Nanobody substitutions against an FtsZ C-terminal domain protein

The target was a cell division protein FtsZ C-terminal domain-containing protein from Arcobacteraceae.

Target sequence: MNENIIVDDADYKTILSKGGRVERFSGSFHNNDSEESVLKPIMNDLKYAKGLLVKFTLSNEDLSLGDIEKFMIKINEITNKDAAIIFGVYYEDLKAGTFKCDILISGLPEN

Starting nanobody, numbered sequentially along the chain: QVQLQESGGGLVQAGGSLRLSCAASGNISSRLIMGWYRQAPGKEREFVAAIFRFGSTKYADSVKGRFTISRDNAKNTVYLQMNSLKPEDTAVYYCASRYRLYWGQGTQVTVSS

Structure prediction before any mutation:
Amino acid sequence: MNENIIVDDADYKTILSKGGRVERFSGSFHNNDSEESVLKPIMNDLKYAKGLLVKFTLSNEDLSLGDIEKFMIKINEITNKDAAIIFGVYYEDLKAGTFKCDILISGLPEN
Amino acid sequence: QVQLQESGGGLVQAGGSLRLSCAASGNISSRLIMGWYRQAPGKEREFVAAIFRFGSTKYADSVKGRFTISRDNAKNTVYLQMNSLKPEDTAVYYCASRYRLYWGQGTQVTVSS
Repeated sequence: MNENIIVDDADYKTILSKGGRVERFSGSFHNNDSEESVLKPIMNDLKYAKGLLVKFTLSNEDLSLGDIEKFMIKINEITNKDAAIIFGVYYEDLKAGTFKCDILISGLPEN
Repeated sequence: QVQLQESGGGLVQAGGSLRLSCAASGNISSRLIMGWYRQAPGKEREFVAAIFRFGSTKYADSVKGRFTISRDNAKNTVYLQMNSLKPEDTAVYYCASRYRLYWGQGTQVTVSS
């Protein structure tokens, strides 16, 4: 059974309250893509973040939370241990095997 | 407020075992990632183990094969079974939920040689 994991306004406030520089990342991927290839653009930011809000939007035809768990594991491994991490999971009519990832990163050091 | 409370720490001789428990005041079945961290005096807090919603686990290299993380969603509790303890495992052990970054108060584990 597929169920949404909903991100609410309090979750956004928690992440944005970390202050510092804020970055956004969005992309579309296949569930067979490697964790490294998906996360490469933000890998450095994750090391220094104080807040992370990650929204996965999965193809409702064929994907479930188990199919993207490897990405959640990798994010937990590389993200600053003092950062709050909030995951949201949603389902849409996307191509089979694909998901979208939208990430808000906060608390980054100034450039 | 979500609260995490560790228990089960204590003094044990090298080679011994302890089981840590982390009781949560909120429903942990909705938390995708629960974990254990530890901090020895004068050192940074370090990762020990994590358990994910579907039961996947990850361990620090220093504890692989000796420690086992598990969860009981009905009891709203996460466990850390620690076997073959070494003096180097001496630390305060913290249960954590990365969701909004909640930490427990910590439980002391002391391993004597």

All structures and effects described here were computed, and nothing was measured in a laboratory.

The first step made F52->V and S56->T in the nanobody's CDR2 loop. F52 had rested against the target's helical residues E69, M72, I73 and N76, while S56 hydrogen-bonded to E69. The pair was predicted to improve binding and was carried into the running best. V52 touched only E69 and I73, whereas T56 kept the hydrogen bond, packed against E69 and added a bond involving backbone. Compact branched side chains may have seated the loop better, though neither substitution was tested alone.

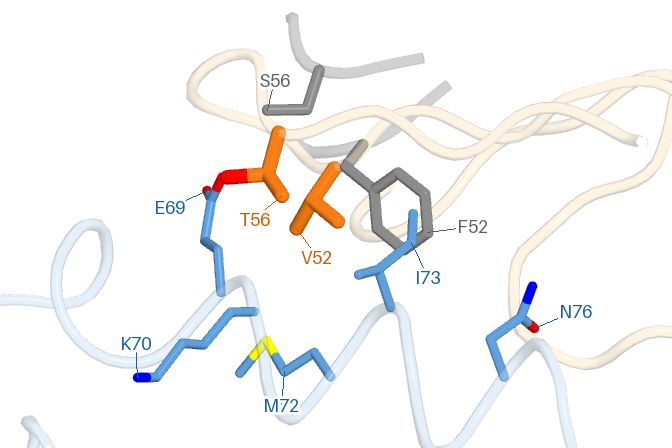
F52->V and S56->T near target E69, M72, I73 and N76, with old side chains gray, new ones orange and target residues blue. Dashes in these pictures mark polar contacts in a single prediction; the text follows the consensus of the predictions, so the two can differ.

Next came R98->M, R100->H and L101->I in CDR3. In the running best, both arginines only grazed the target's I85, R98 also brushed N76, and L101 lay against A84. Predicted affinity fell sharply, and the set was dropped. The variant could not be placed reliably on the target. Losing positive charge near an acidic surface may have hurt, but such light contacts explained little.

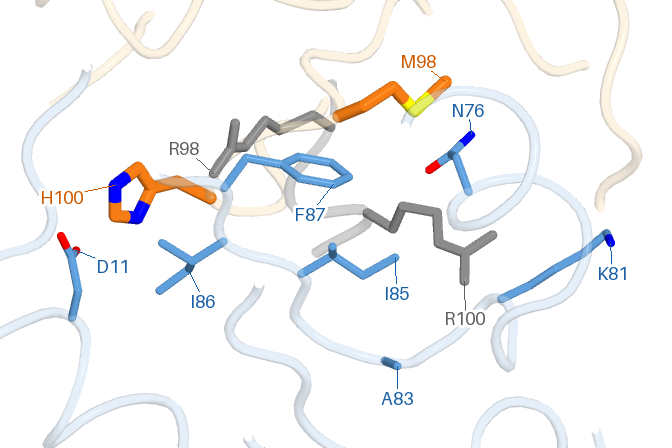
R98->M and R100->H with target D11, N76, I85 and I86.

Step 3 combined V52->K, G55->N and Y99->S. V52 had contacted the target's E69 and I73, G55 had skimmed E69, and Y99 had leaned on I86. The calculation strongly disfavored the combination, which was discarded. No dependable binding arrangement emerged. A charge beside the target's nonpolar I73 and the loss of the tyrosine ring were both plausible causes.

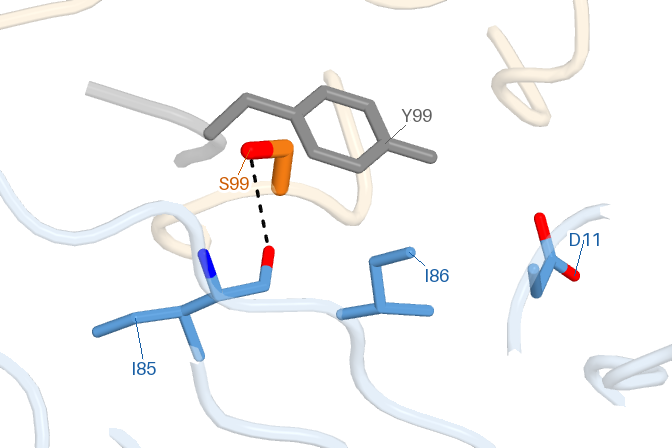
Y99->S with target D11, I85 and I86.

Step 4 tried F54->L and Y99->I. F54 had packed against the target's L65 and E69, with a backbone hydrogen bond to the latter, and Y99 against I86. Predicted binding was greatly reduced, so neither was kept. The modelled complex was too uncertain to read. Both replacements were hydrophobic, suggesting that hydrophobicity could not stand in for an aromatic ring at one or both sites.

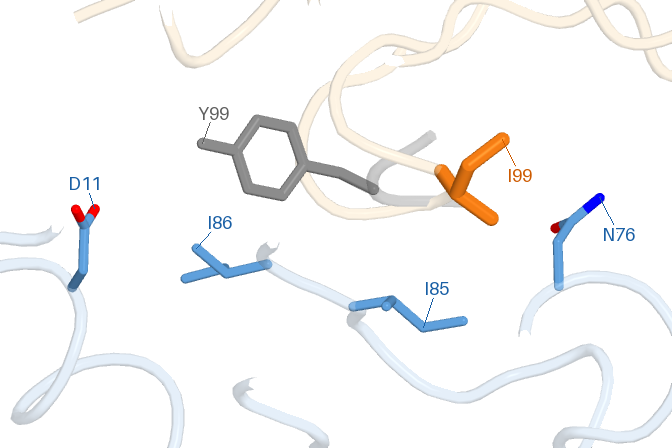
Y99->I with target D11, I85 and I86.

F54->N was then made alone, at the ring that covered the target's L65 and E69. It was predicted to impair binding severely and was set aside. Again the nanobody's placement was unresolved. In this sequence background, a small polar amide apparently could not make up for the ring's packing.

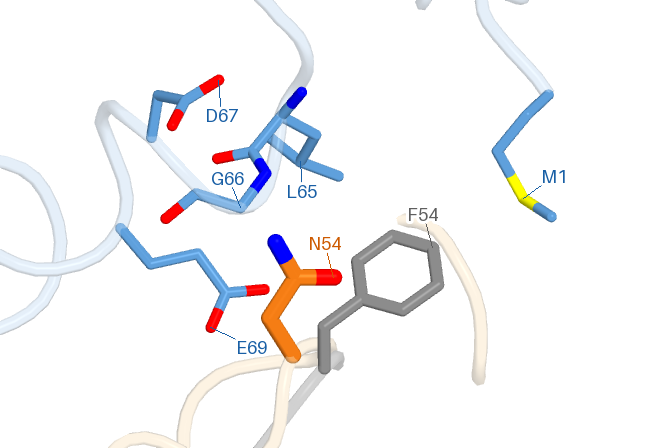
F54->N laid onto the earlier design's pose, near target L65, G66 and E69.

Step 6 made L101->G, where the CDR3 leucine had sat against the target's A84. Predicted affinity rose, and this became the running best. Glycine scarcely reached A84, but the nanobody's I28 in CDR1 gained contact with the target's I5. Less bulk or a more flexible backbone may have let the loops settle more comfortably.

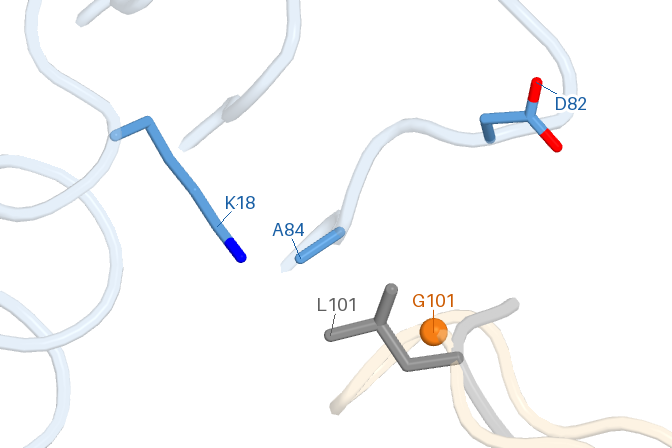
L101->G with target K18, D82 and A84.

T57->Y followed, at a CDR2 position that had only brushed the target's I73. The substitution was heavily disfavored by the calculation and was not retained. With no trustworthy model of the complex, the cause was unclear, although a large ring might have disturbed the loop's shape.

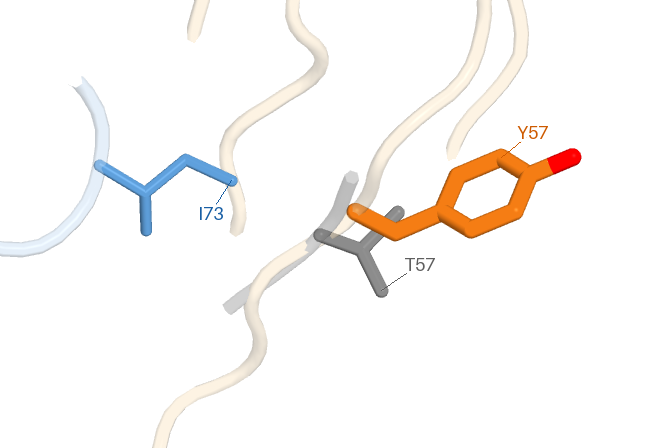
T57->Y with target I73.

Step 8 paired V52->I with T57->S. V52 had lain against the target's E69 and I73, with T57 just reaching I73. Predicted binding was reduced, and the running best stood. I52 kept valine's partners, while S57 made no lasting contact. The nanobody's R53 gained a salt bridge to the target's E3, but I28 left the target's I5 and T56 lost its backbone bond to E69. Small size changes may have nudged CDR2 out of position.

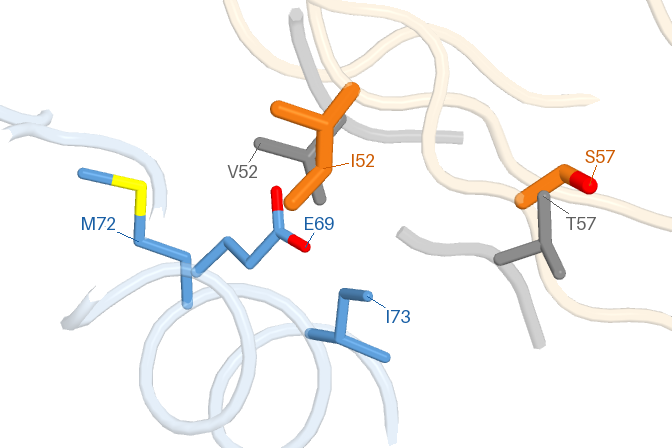
V52->I and T57->S with target E69, M72 and I73.

Step 9 made I28->S and S30->A in CDR1, with R53->K in CDR2. I28 had touched the target's I5 and R53 its L65, while S30 had no stable partner. Together they were predicted to improve binding, and all were carried forward. The new residues kept the same contacts, but their neighbors shifted. The nanobody's S29 hydrogen-bonded to the backbone of target F87, L32 reached target L65, and I33 traded target M72 for I73. The benefit may have come from this repositioning of CDR1.

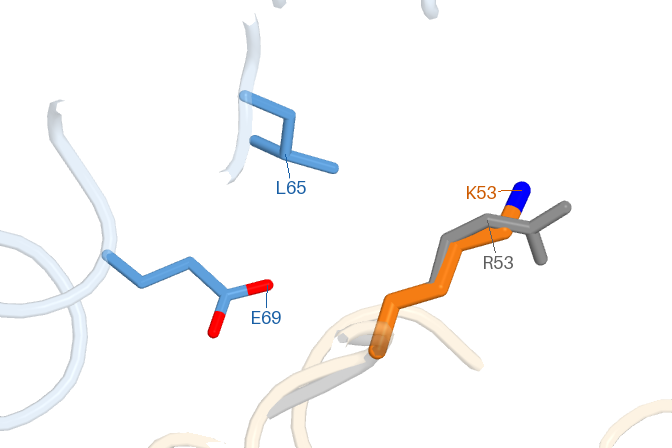
R53->K with target L65 and E69.

Step 10 combined S28->A, R98->Q and Y99->V. S28 had touched the target's I5. By now R98 hydrogen-bonded to the backbone of target N76, N80 and A83 and packed against K81 and I85. Y99 hydrogen-bonded to target D11 and packed against D11 and I86, and both CDR3 residues paired backbone to backbone with I85. Predicted affinity fell steeply, and the set was rejected. Backbone pairing survived, but Q98 lost the bonds to N76, N80 and A83, V99 lost D11, and A28 left I5. The nanobody's R100 also lost its salt bridge to target D8, and S29 its bond to F87. Pairing with the target strand seemed insufficient without the longer side chains.

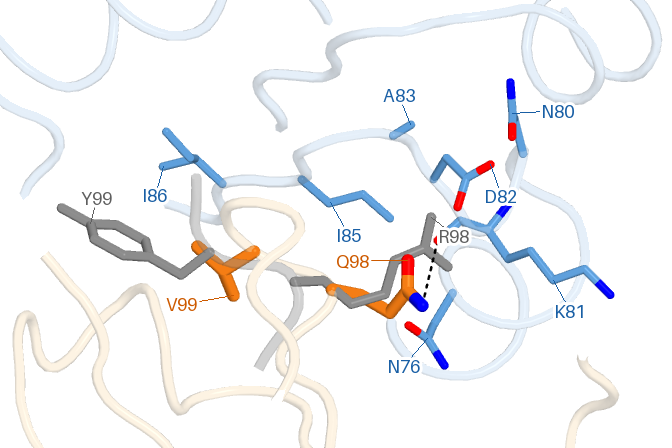
R98->Q and Y99->V with target N76, N80, A83, I85 and I86.

K53->E came next, at the lysine resting on the target's L65. Predicted binding was much reduced, and lysine stayed. Glutamate still touched L65, so the contacts did not explain the loss. Repulsion from nearby acidic target residues such as E69 was a likely reason, consistent with arginine and lysine both being tolerated here.

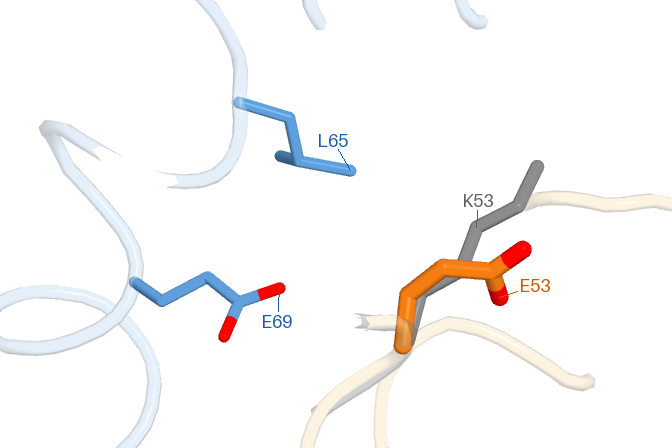
K53->E with target L65 and E69.

Step 12 tested Y99->I alone, at the tyrosine that engaged the target's D11, I85 and I86. It was predicted to impair binding greatly and was abandoned. Isoleucine only skimmed target A84, I85 and I86. The nanobody's R98 lost its bond to target A83, and S28 and S29 lost their contacts too. Tyrosine probably suited this site because its ring could cover I86 while its hydroxyl reached D11, which serine, valine and isoleucine could not match.

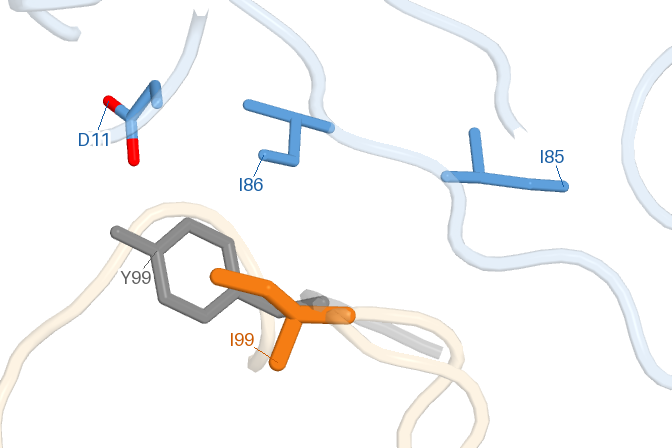
Y99->I with target D11, I85 and I86.

Step 13 made S29->L, I33->F and T56->E. S29 had bonded to the backbone of target F87, I33 had nestled against I73, N76 and F87, and T56 had hydrogen-bonded to E69 and touched I73. The calculation strongly disfavored this variant, leaving the running best in place. No convincing complex was obtained. Crowding near the target's F87 or a negative charge facing its E69 could have been responsible.

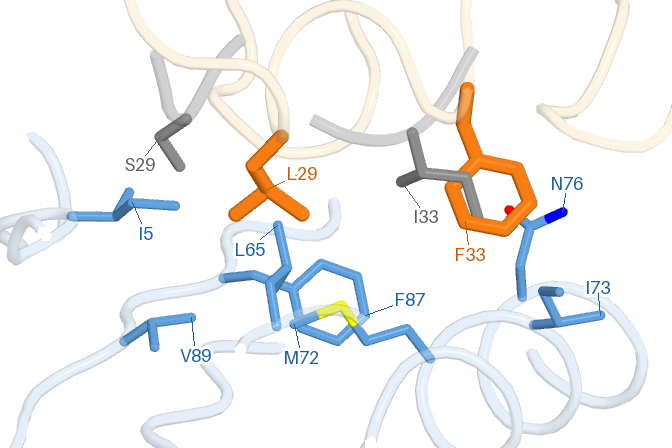
I33->F and S29->L with target I5, M72, I73, N76 and F87.

Step 14 brought together I51->R, G55->Y and R98->T. I51 and G55 had lightly touched the target's I73 and E69, respectively, while R98 bonded to the backbone of N76, N80, A83 and I85. Predicted affinity fell a long way, and none was adopted. The binding position was left uncertain. Threonine was probably too short to replace arginine's side-chain bonds, though the added bulk in CDR2 could also have mattered.

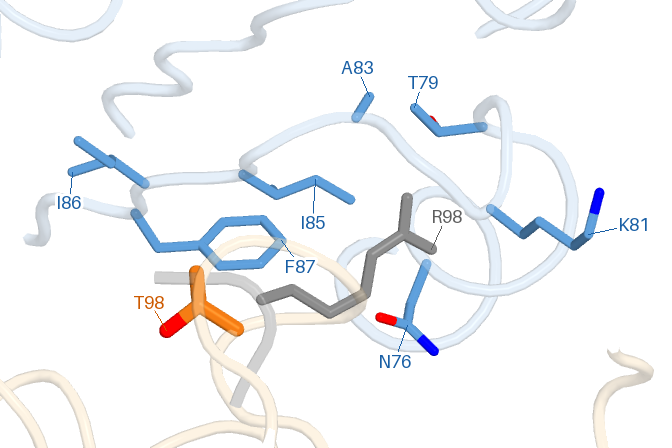
R98->T laid onto the earlier design's pose, near target N76, K81, A83 and I85.

R100->Y was then tried. The arginine had formed salt bridges with the target's D8 and D11 and packed against A10, T14 and I86. Predicted binding was sharply reduced, so R100 remained. Tyrosine hydrogen-bonded to D11 and touched T14 and I86, but the salt bridges vanished, and the nanobody's S28 and L32 lost target I5 and L65, respectively. This acidic patch appeared to need a positive charge.

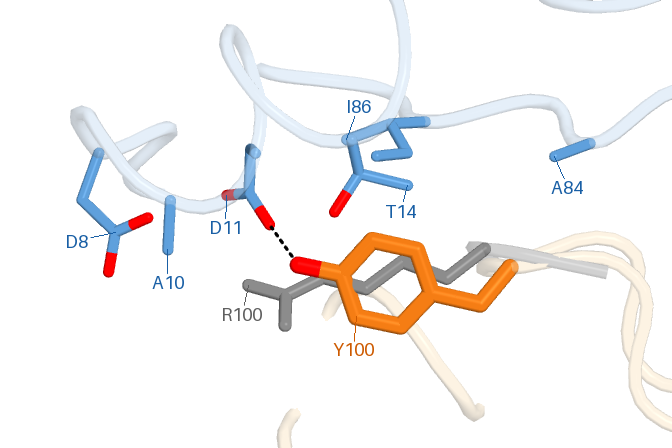
R100->Y with target D8, A10, D11, T14 and I86.

Step 16 combined F54->N, G55->R and K58->S. F54 had packed on the target's L65 and E69 and made a backbone bond to E69, which G55 only grazed. K58 had lain against target I73 and formed a salt bridge with E77. The combination was favored by the calculation and became the running best. N54 left L65 but added a hydrogen bond to E69, S58 hydrogen-bonded to E77, and R55 hardly touched E69. In CDR1, S28 and S29 lost their contacts, and I33 moved from target I73 back to M72. Since F54->N alone had fared badly in step 5, its effect apparently depended on its companions or on intervening substitutions. R55's charge might have complemented E69, but this was not isolated.

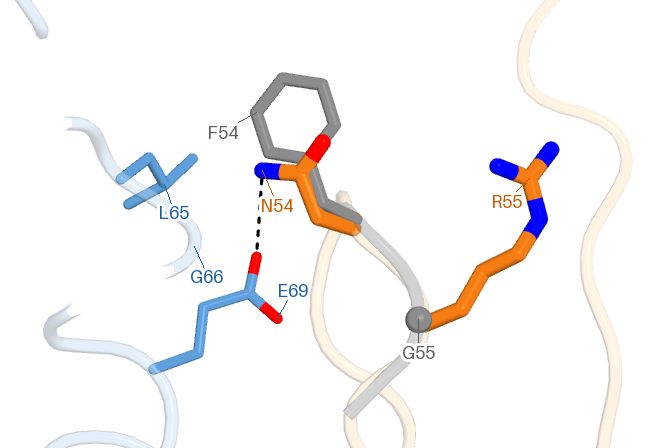
F54->N and G55->R with target L65, G66 and E69.

This was the best design overall, with a confidently modelled interface and predicted binding greatly improved over the start.

Final sequence: QVQLQESGGGLVQAGGSLRLSCAASGNSSARLIMGWYRQAPGKEREFVAAIVKNRTTSYADSVKGRFTISRDNAKNTVYLQMNSLKPEDTAVYYCASRYRGYWGQGTQVTVSS

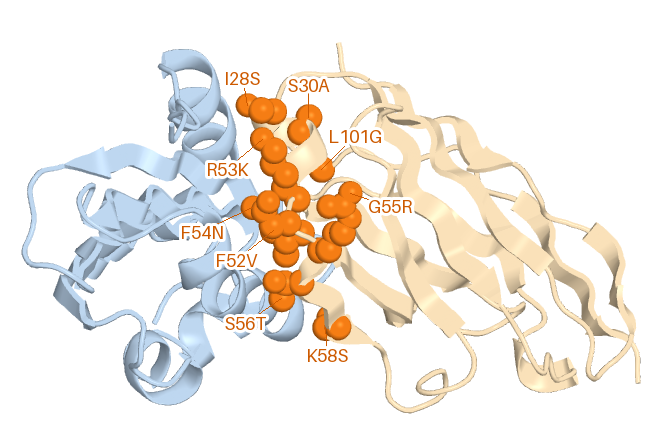
The whole final complex, with the target pale blue, the nanobody pale orange and side chains that differ from the start as orange spheres.

The predictions favored a binder whose CDR3 paired with the target strand at I85, with tyrosine at 99 spanning target D11 and I86, and arginine at 100 facing target D8 and D11. Arginine at 98, bonding to the target backbone at N76, N80 and A83, also looked valuable, though it was never changed alone. Glycine was preferred to leucine at 101.

Along the target helix, the calculations favored a compact V52 against I73, a positive residue at 53, and hydrogen-bonding partners for E69 and E77, supplied by the nanobody's N54, T56 and S58. N54 was favored only alongside other substitutions. The nanobody's L32 and I33 provided nonpolar cover for target M72 and F87. The predictions argued most clearly against a negative charge at 53, a bulky ring at 57, replacing the tyrosine at 99, and removing the charge at 100.